Researcher: The site on D-aminoacyl-tRNA deacylase from Methylococcus capsulatus combines an exposed strand edge with hydrophobic side chains bordered by polar ones. How can an 80-residue minibinder satisfy that backbone and cover the greasy surface without stranding polar groups?

The target is: MIALIQRVTQASVRVDGATVGAIGRGTLALVAIERGDGATQVSRMAERLLGYRMFPDSENRMNLSLAETGGGLLLVSQFTLAADTAKGMRPSFTPAADPETGRRLFDALVDATQRRHSPVATGRFGADMQVFLVNDGPVTFLLRCPPDRPPGG

The starting binder is: GSKEASFRVTLRLPIGPGKSMTIYIENAKVEDKAATIAELKEQIAELDAEEAAEESALYKAAISMQKMILKGMLEALEKQ

The predicted pose of the binder on its target:
């Protein structure tokens, strides 16, 4: 499971011109579900999203987590198109989970974070989404909780 | 204000058959433009090396997306 995280002063998701999720100061997470992800990766990613230290303390050092600041978490599901055409390789699709599995595990991640933290908002899985954010930084990190077994084996 | 760097990065990401996500990034305030440009350049260089060494197609695409965000910010700041 992969999350690209952004520290924001605000973020929102719109679908067909309507806001379906919004936060103030906090974390926007763009989440990709990998083939072979399960409950372990959901639990580990929830811990990392809430516990990763990227918020300033009173001395302006990145010593605080999202959980410690009480900021918002905005979770947005996405499939990353992986095309590796370099040096004659054929385009390949990403080892992302199928849409049904992706939806189920994304919903499990939302639930896991909501049990531990508030506020937690989401996009709309599988919709055409417009994601708006005001960057607080830039502060961006790539978090990965790899599957227990590699896909395609 | 007139001293604040403000920019918009637009990214279009496919998220399934006939579905996409458009990401709009604004920067509220940049207190030290030159230091921010230097930091962005350093982060992009580190990600270039990570992407080149990465064998996972999905993780490589995620690094590429992170770089697109940072490059968009860098380009916007340099135009100001």
């Amino acid at each position: 499971m992969i999350a690209l995280i952004q520290r924001v002063t605000q973020a929102s998701v719109r679908v067909d011109g309507a806001t379906v999720g919004a936060i103030g100061r906090g974390t926007l997470a763009l989440v990709a579900i990998e083939r072979g992800d399960g409950a372990t990766q959901v639990s580990r990613m929830a811990e990392r999203l809430l516990g990763y230290r990227m918020f300033p303390d009173s001395e302006n050092r990145m010593n605080l987590s999202l959980a410690e600041t009480g900021g918002g978490l905005l979770l947005v599901s996405q499939f990353t198109l992986a095309a590796d055409t370099a040096k004659g390789m054929r385009p390949s699709f990403t080892p992302a989970a199928d849409p049904e599995t992706g939806r189920r595990l994304f919903d499990a991640l939302v639930d896991a974070t909501q049990r531990r933290h508030s506020p937690v908002a989401t996009g709309r899985f599988g919709a055409d989404m417009q994601v708006f954010l005001v960057n607080d930084g830039p502060v961006t990190f790539l978090l990965r909780c790899p599957p227990d077994r590699p896909p395609g084996g | 204000g007139s001293k604040e760097a403000s920019f918009r990065v637009t990214l279009r990401l496919p998220i399934g058959p006939g579905k996409s996500m458009t990401i709009y990034i604004e920067n509220a305030k940049v207190e030290d433009k030159a230091a921010t440009i230097a930091e962005l350049k350093e982060q992009i260089a580190e990600l270039d090396a990570e992407e080149a060494a990465e064998e996972s197609a999905l993780y490589k695409a995620a690094i590429s997306m992170q770089k697109m965000i940072l490059k968009g910010m860098l380009e916007a700041l340099e135009k100001q």

Modeller: No binder here has been made or tested; structures and binding effects alike are predictions. Initially, the binder's second strand pairs with target M129 through N135, while its second helix lies across target I2, L4 and L142. Each mutant is compared with the reference, the best design so far.

Researcher: Evaluate I23E/Y24I/Y59L. On the binder's pairing strand, I23 grazes target L30, V131 and L133, and Y24 rests on target Q130 and F132. Helical Y59 covers target I2, L142 and R144.

Modeller: Predicted affinity decreases sharply, and no reliable pose emerges. Losing the ring at 59 or adding charge at 23 might be responsible, but the substitutions cannot be separated.

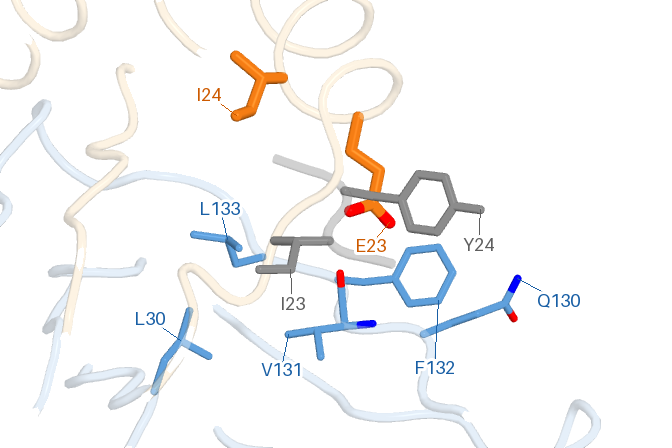
Y24I and I23E overlaid on the earlier pose near target L30, Q130, F132 and L133, with old side chains gray, new ones orange and target residues blue. Dashes in these pictures mark polar contacts in a single prediction; the description keeps to bonds found in a majority of the models.

Researcher: Is Y24I/A28P/S56N/Q66F harmful or helpful? Besides the Y24 contacts, loop residues A28 and S56 brush target V134 and R144 respectively, and helical Q66 touches target L4.

Modeller: Helpful in the prediction, so this becomes the reference. Binder I24 preserves the old contacts, P28 settles on target V134, and N56 stays peripheral. Binder F66 spans target L4, T140, F141 and L142. An aromatic ring plausibly suits that largely nonpolar patch better than an amide, though the credit is shared.

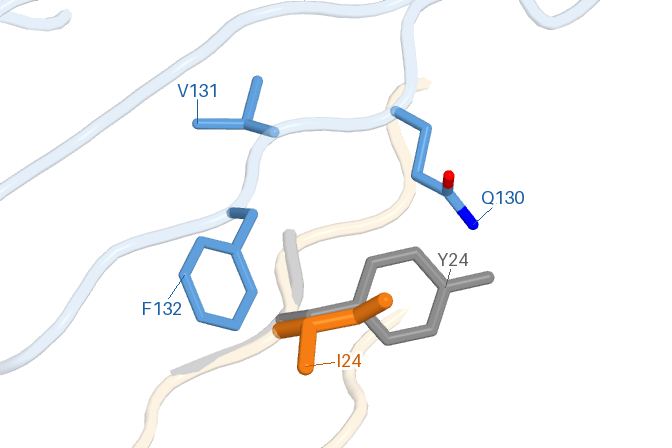
Y24I beside target Q130, V131 and F132.

Researcher: Should I expect E26R/T36Q/A62H/I63W to change binding? Strand residue E26 touches target F132. In the helices, T36 meets target P138, A62 meets target I2, and I63 skims target L142.

Modeller: Yes, much for the worse, as modelled. The pose shifts: binder H62 meets target A32 and F79, while W63 covers target I2, L142 and R144. Binder R26 keeps its backbone pairing, but Q36 loosens. The added helical bulk may force the move.

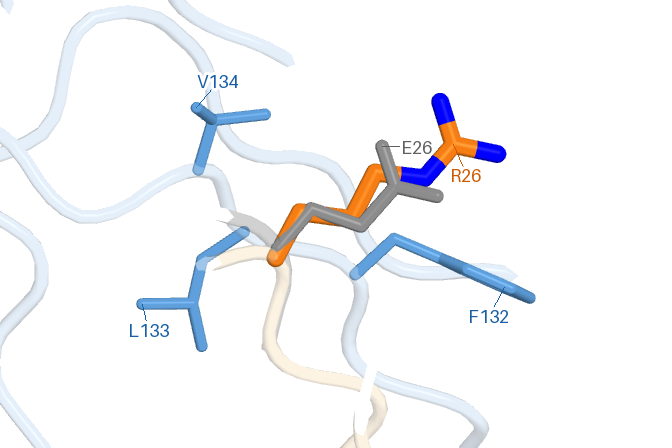
E26R beside target F132, L133 and V134.

Researcher: What does L40A/L58D/M73D do to affinity? All are helical: L40 grazes target P138, M73 rests on it, and L58 contacts target I2, E34, P95 and A96.

Modeller: It lowers predicted affinity. Binder A40 loses contact and D58 retains only target A96, although D73 gains a hydrogen bond to target N135. That bond probably cannot repay the lost hydrophobic cover and the cost of desolvating carboxylates.

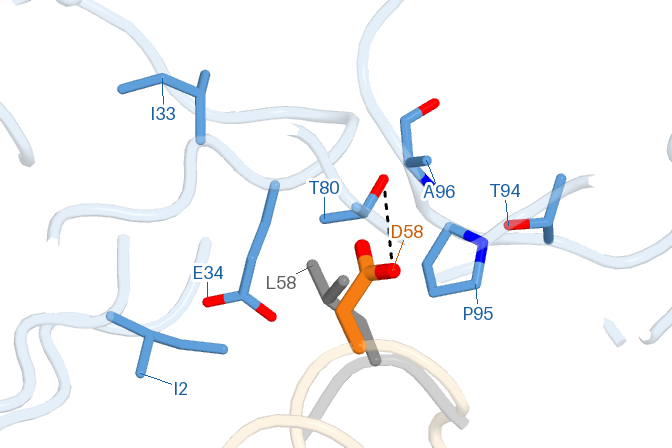
L58D near target I2, E34, P95 and A96.

Researcher: Briefly, what is the expected effect of T22N/N27S/F66E? T22 pairs with target M129 and V131, N27 hydrogen-bonds to the target G137 backbone, and F66 covers the patch around target L4.

Modeller: It is expected to diminish binding greatly. Binder N22 still pairs, but S27 loses its bond, and E66 keeps only target L4 and T140. Charge on that greasy patch is a likely liability.

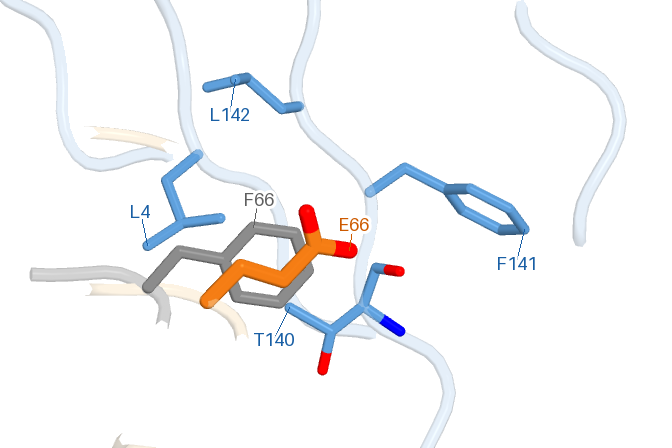
F66E against target L4, T140, F141 and L142.

Researcher: Evaluate F7Y/G18F/L58N/A62L. First-strand F7 brushes target N135, loop G18 brushes target D128, and L58 and A62 share target I2.

Modeller: Computed affinity decreases steeply. Binder Y7 loses contact, F18 adds little, and L62 still meets target I2. Binder N58 only skims target T80, A96 and their neighbours, so lost packing at 58 may contribute.

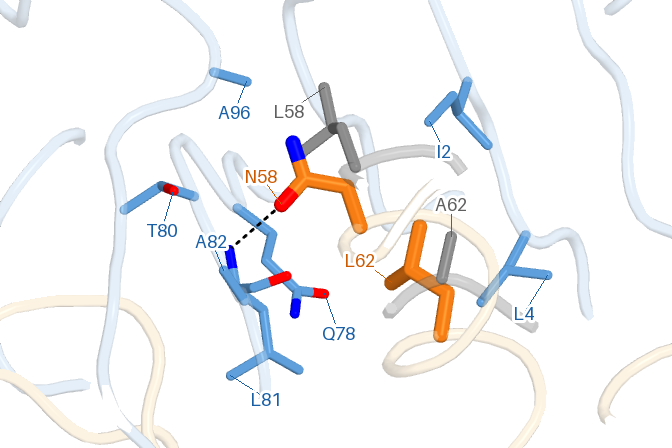
L58N and A62L near target I2, T80 and A96.

Researcher: Is P14N/P17I/I25T/E26F harmful or helpful? P14 grazes target L81 and its surroundings, loop P17 has no lasting contact, and I25 and E26 touch target L133 and F132 respectively.

Modeller: Very harmful, by prediction. Binder N14 and I17 make no persistent contact, T25 stays on target L133, and F26 moves to target V134. Threonine offers less nonpolar surface, and removing prolines may loosen the hairpin, but neither explanation is isolated.

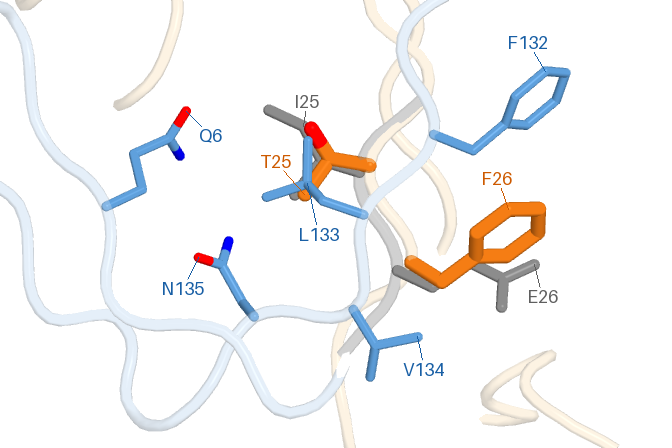
E26F and I25T near target F132, L133 and V134.

Researcher: Should I expect I15V/I24W/A62L to leave binding intact? First-strand I15 touches target Q78, I24 touches target Q130 and F132, and A62 touches target I2.

Modeller: Expect a change for the worse. Binder V15 scarcely reaches target Q78, W24 loses target Q130, and L62 adds target A32. Meanwhile binder Y59 loses target L142 and F66 loses target F141, suggesting that leucine nudges the helix.

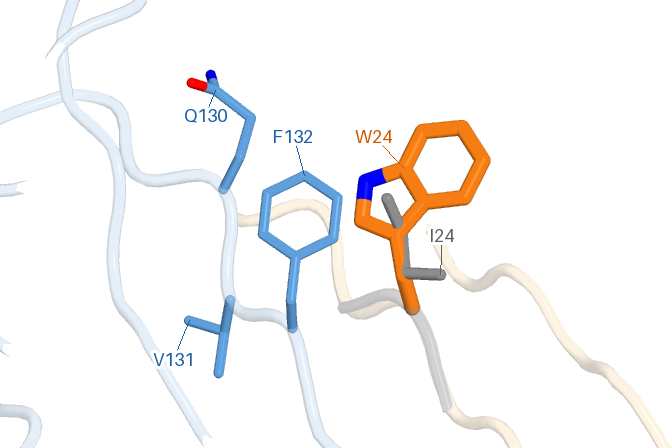
I24W beside target Q130, V131 and F132.

Researcher: What does F7M/L58F/I69P do? F7 skims target N135, L58 lies between target I2 and A96, and helical I69 rests on target L4.

Modeller: It lowers modelled affinity greatly. Binder F58 keeps most of leucine's contacts, but M7 and P69 lose theirs. Proline lacks the backbone NH a helix needs, making it the leading suspect.

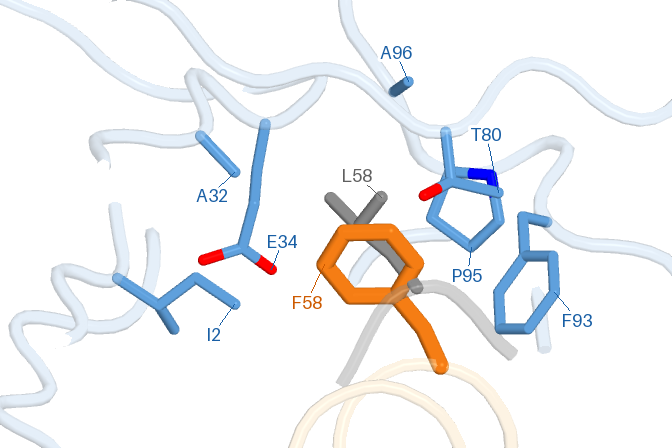
L58F near target I2, E34, P95 and A96.

Researcher: What is the expected effect of S20T/I23E/L58V? Strand residue S20 hydrogen-bonds with target D128 and M129, I23 grazes target L133, and L58 contacts target I2, E34, P95 and A96.

Modeller: It is expected to enhance binding, and becomes the reference. Binder T20 loses those bonds, E23 lies against target L133, and V58 sits on target T80 and A96. The contacts do not readily explain the gain. With I23E and Y24I both now accommodated, Y59L looks more suspect in the first mutant, although the background differs.

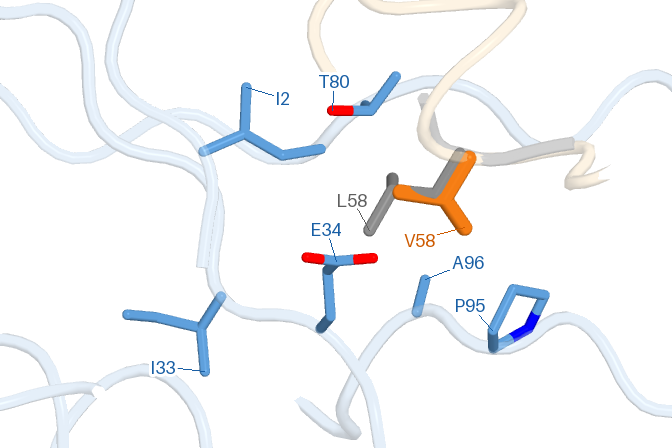
L58V near target I2, E34, T80 and A96.

Researcher: Evaluate I15E/K19R/I25L/A62N. I15 touches target Q78, strand residue K19 bonds to the target G126 backbone, I25 touches target L133, and A62 touches target I2.

Modeller: Predicted affinity decreases drastically, with no dependable pose. Polar groups replacing nonpolar contacts at 15 and 62 are a possible cause.

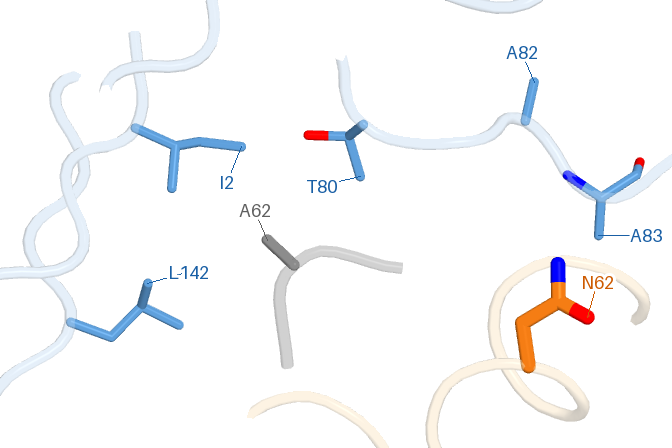
A62N overlaid on the earlier pose near target I2, T80 and L142.

Researcher: Is E42R/A62T/M73E harmful or helpful? First-helix E42 has no regular target partner, while A62 meets target I2 and M73 meets target P138.

Modeller: Severely harmful in the prediction, and the placement is uncertain. Threonine suits helices less than alanine does, and glutamate charges a nonpolar contact; either could matter.

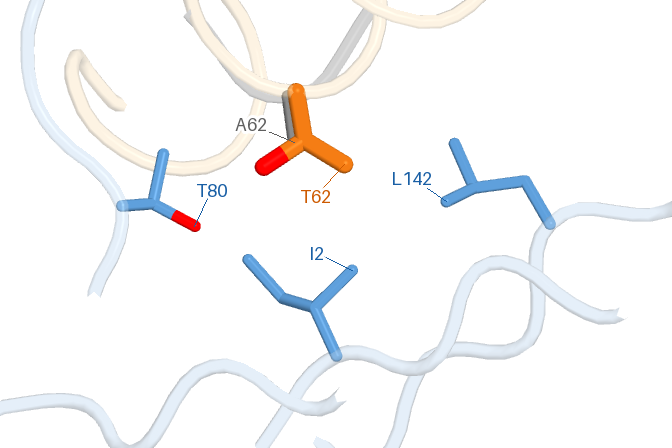
A62T near target I2, T80 and L142.

Researcher: Should I expect G16K/T22D/A57I/A62G to change binding? First-strand G16 brushes target F79, T22 pairs with the target strand and touches its Q130, helical A57 is free, and A62 meets target I2.

Modeller: Yes, the prediction is far worse, without a trustworthy pose. Aspartate is a poor strand former and glycine a poor helix former, so both binding elements may be destabilized.

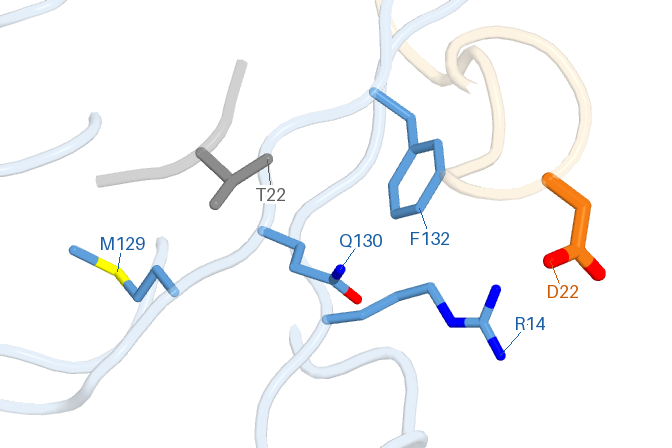
T22D overlaid on the earlier pose near target M129, Q130 and F132.

Researcher: What does F7S/P14I/I63Y/F66H do? F7 grazes target N135, P14 rests on target L81, I63 skims target L142, and F66 covers target L4 and T140 through L142.

Modeller: It lowers computed affinity substantially. Binder I14, Y63 and H66 gain hydrogen bonds with target T80, R144 and T140 respectively. However, S7 loses contact, H66 loses target L142, and binder N27 and P28 disengage. The new bonds apparently cannot offset those losses.

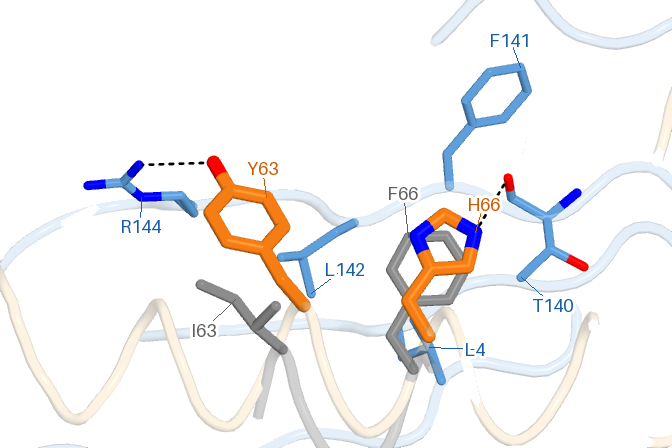
F66H and I63Y near target L4, T140, L142 and R144.

Researcher: What is the expected effect of K19I/A57P/M73E? K19 bonds to the target G126 backbone, A57 has no steady partner, and M73 lies on target P138.

Modeller: It is expected to diminish binding. Binder I19 meets target Q78 and M129, P57 brushes target F93, and E73 bonds with target N135 and T140. The pose shifts, with binder G18 and T20 now pairing with target M129 in place of T22. This changed register may fit less well.

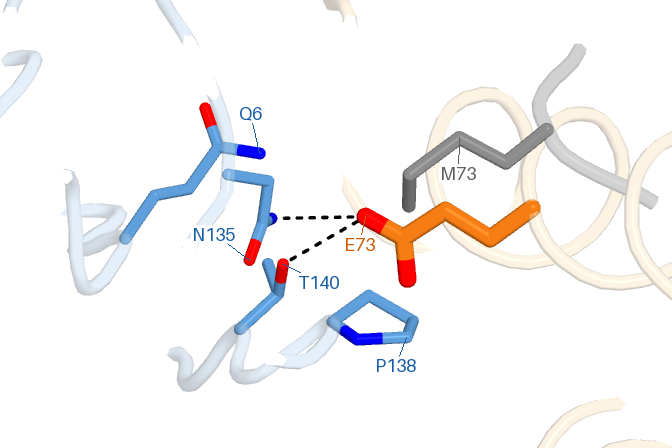
M73E near target N135, P138 and T140.

Researcher: Evaluate L13R/E23L/I69F. First-strand L13 grazes target L30, E23 touches target L133, and I69 touches target L4.

Modeller: Modelled affinity decreases heavily. Binder R13 skims target Q78 and L81, L23 meets target V131, and F69 adds target L30, while F66 loses target F141. Arginine may disturb the binder's core, or the new ring may crowd its neighbours.

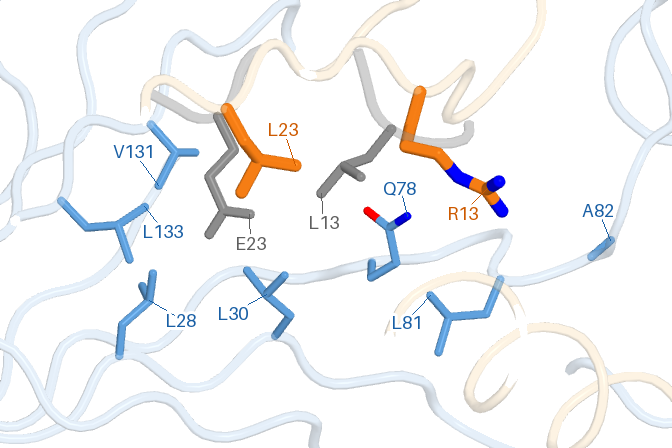
E23L and L13R near target L30, Q78, V131 and L133.

Researcher: Is M21L/I24Y/E26D/P28V harmful or helpful? Strand residue M21 contacts target L30 and V131, I24 and E26 pair with the target strand, and P28 rests on target V134.

Modeller: Predicted to be very harmful. The pose shifts and all four positions lose steady contact. Tyrosine at 24 paired normally in the starting design, so I would suspect the other substitutions or the combination.

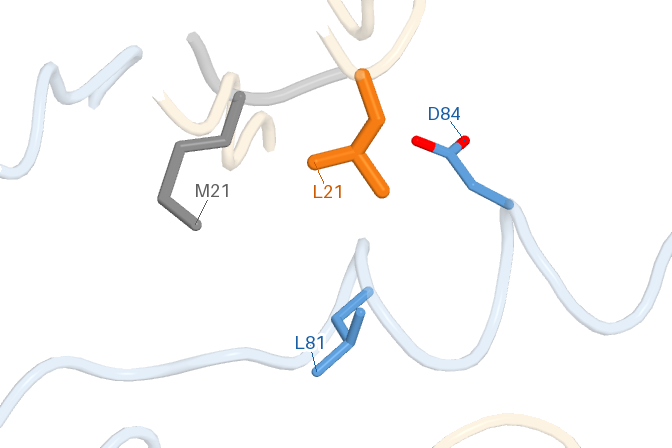
M21L, with the old binder overlaid on the new pose near target L81 and D84.

Researcher: Should I expect F7W/I24A/A61L to leave binding intact? F7 grazes target N135, I24 lies on target F132, and helical A61 skims target T80 and L81.

Modeller: Expect a large change for the worse, with no credible pose. Alanine removes strand-favoring bulk, while the two larger residues may overfill their spaces.

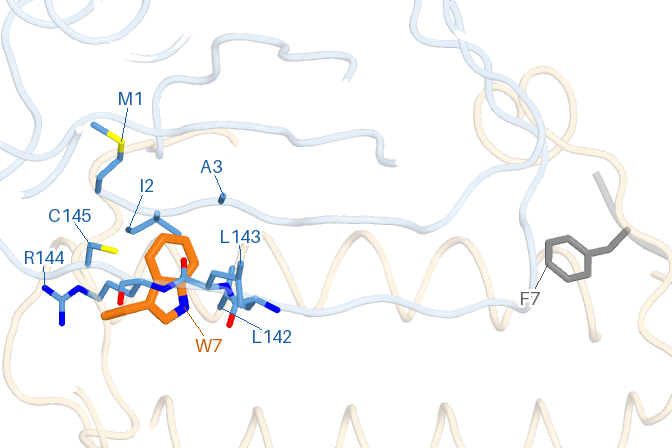
F7W overlaid on the earlier pose near target I2, L142 and R144.

Researcher: Which design is best overall, and what does this target want?

Modeller: The best carries Y24I/A28P/S56N/Q66F and S20T/I23E/L58V. Its predicted binding is far better than the start's, with a confidently modelled interface.

Its sequence is: GSKEASFRVTLRLPIGPGKTMTEIIENPKVEDKAATIAELKEQIAELDAEEAAEENAVYKAAISMFKMILKGMLEALEKQ

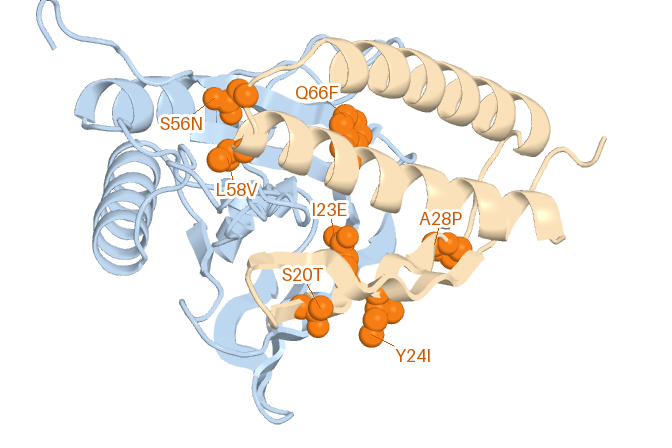
The final complex, with the target pale blue, the binder pale orange and side chains differing from the start as orange spheres.

Modeller: The predictions favor backbone pairing from binder 22, 24 and 26 to target M129 through N135, with strand-friendly threonine at 22 and isoleucine at 24. Alongside, binder I15, M21 and I25 pack on target Q78, L30 and L133 respectively, N27 bonds to target G137, and P28 covers target V134.

On the helix, they favor compact, nonpolar valine at 58, alanine at 62 against target I2, and aromatics at 59 and 66 over target L142 and L4. Hydrophobic binder I69 and M73 complete the cover of target L4 and P138.

Every substitution came with others, so individual preferences remain inferences. Still, the predictions argue against replacing A62, putting proline in this helix, shifting the strand register, or trading nonpolar packing at 58, 66 and 73 for polar groups, even ones that form new hydrogen bonds.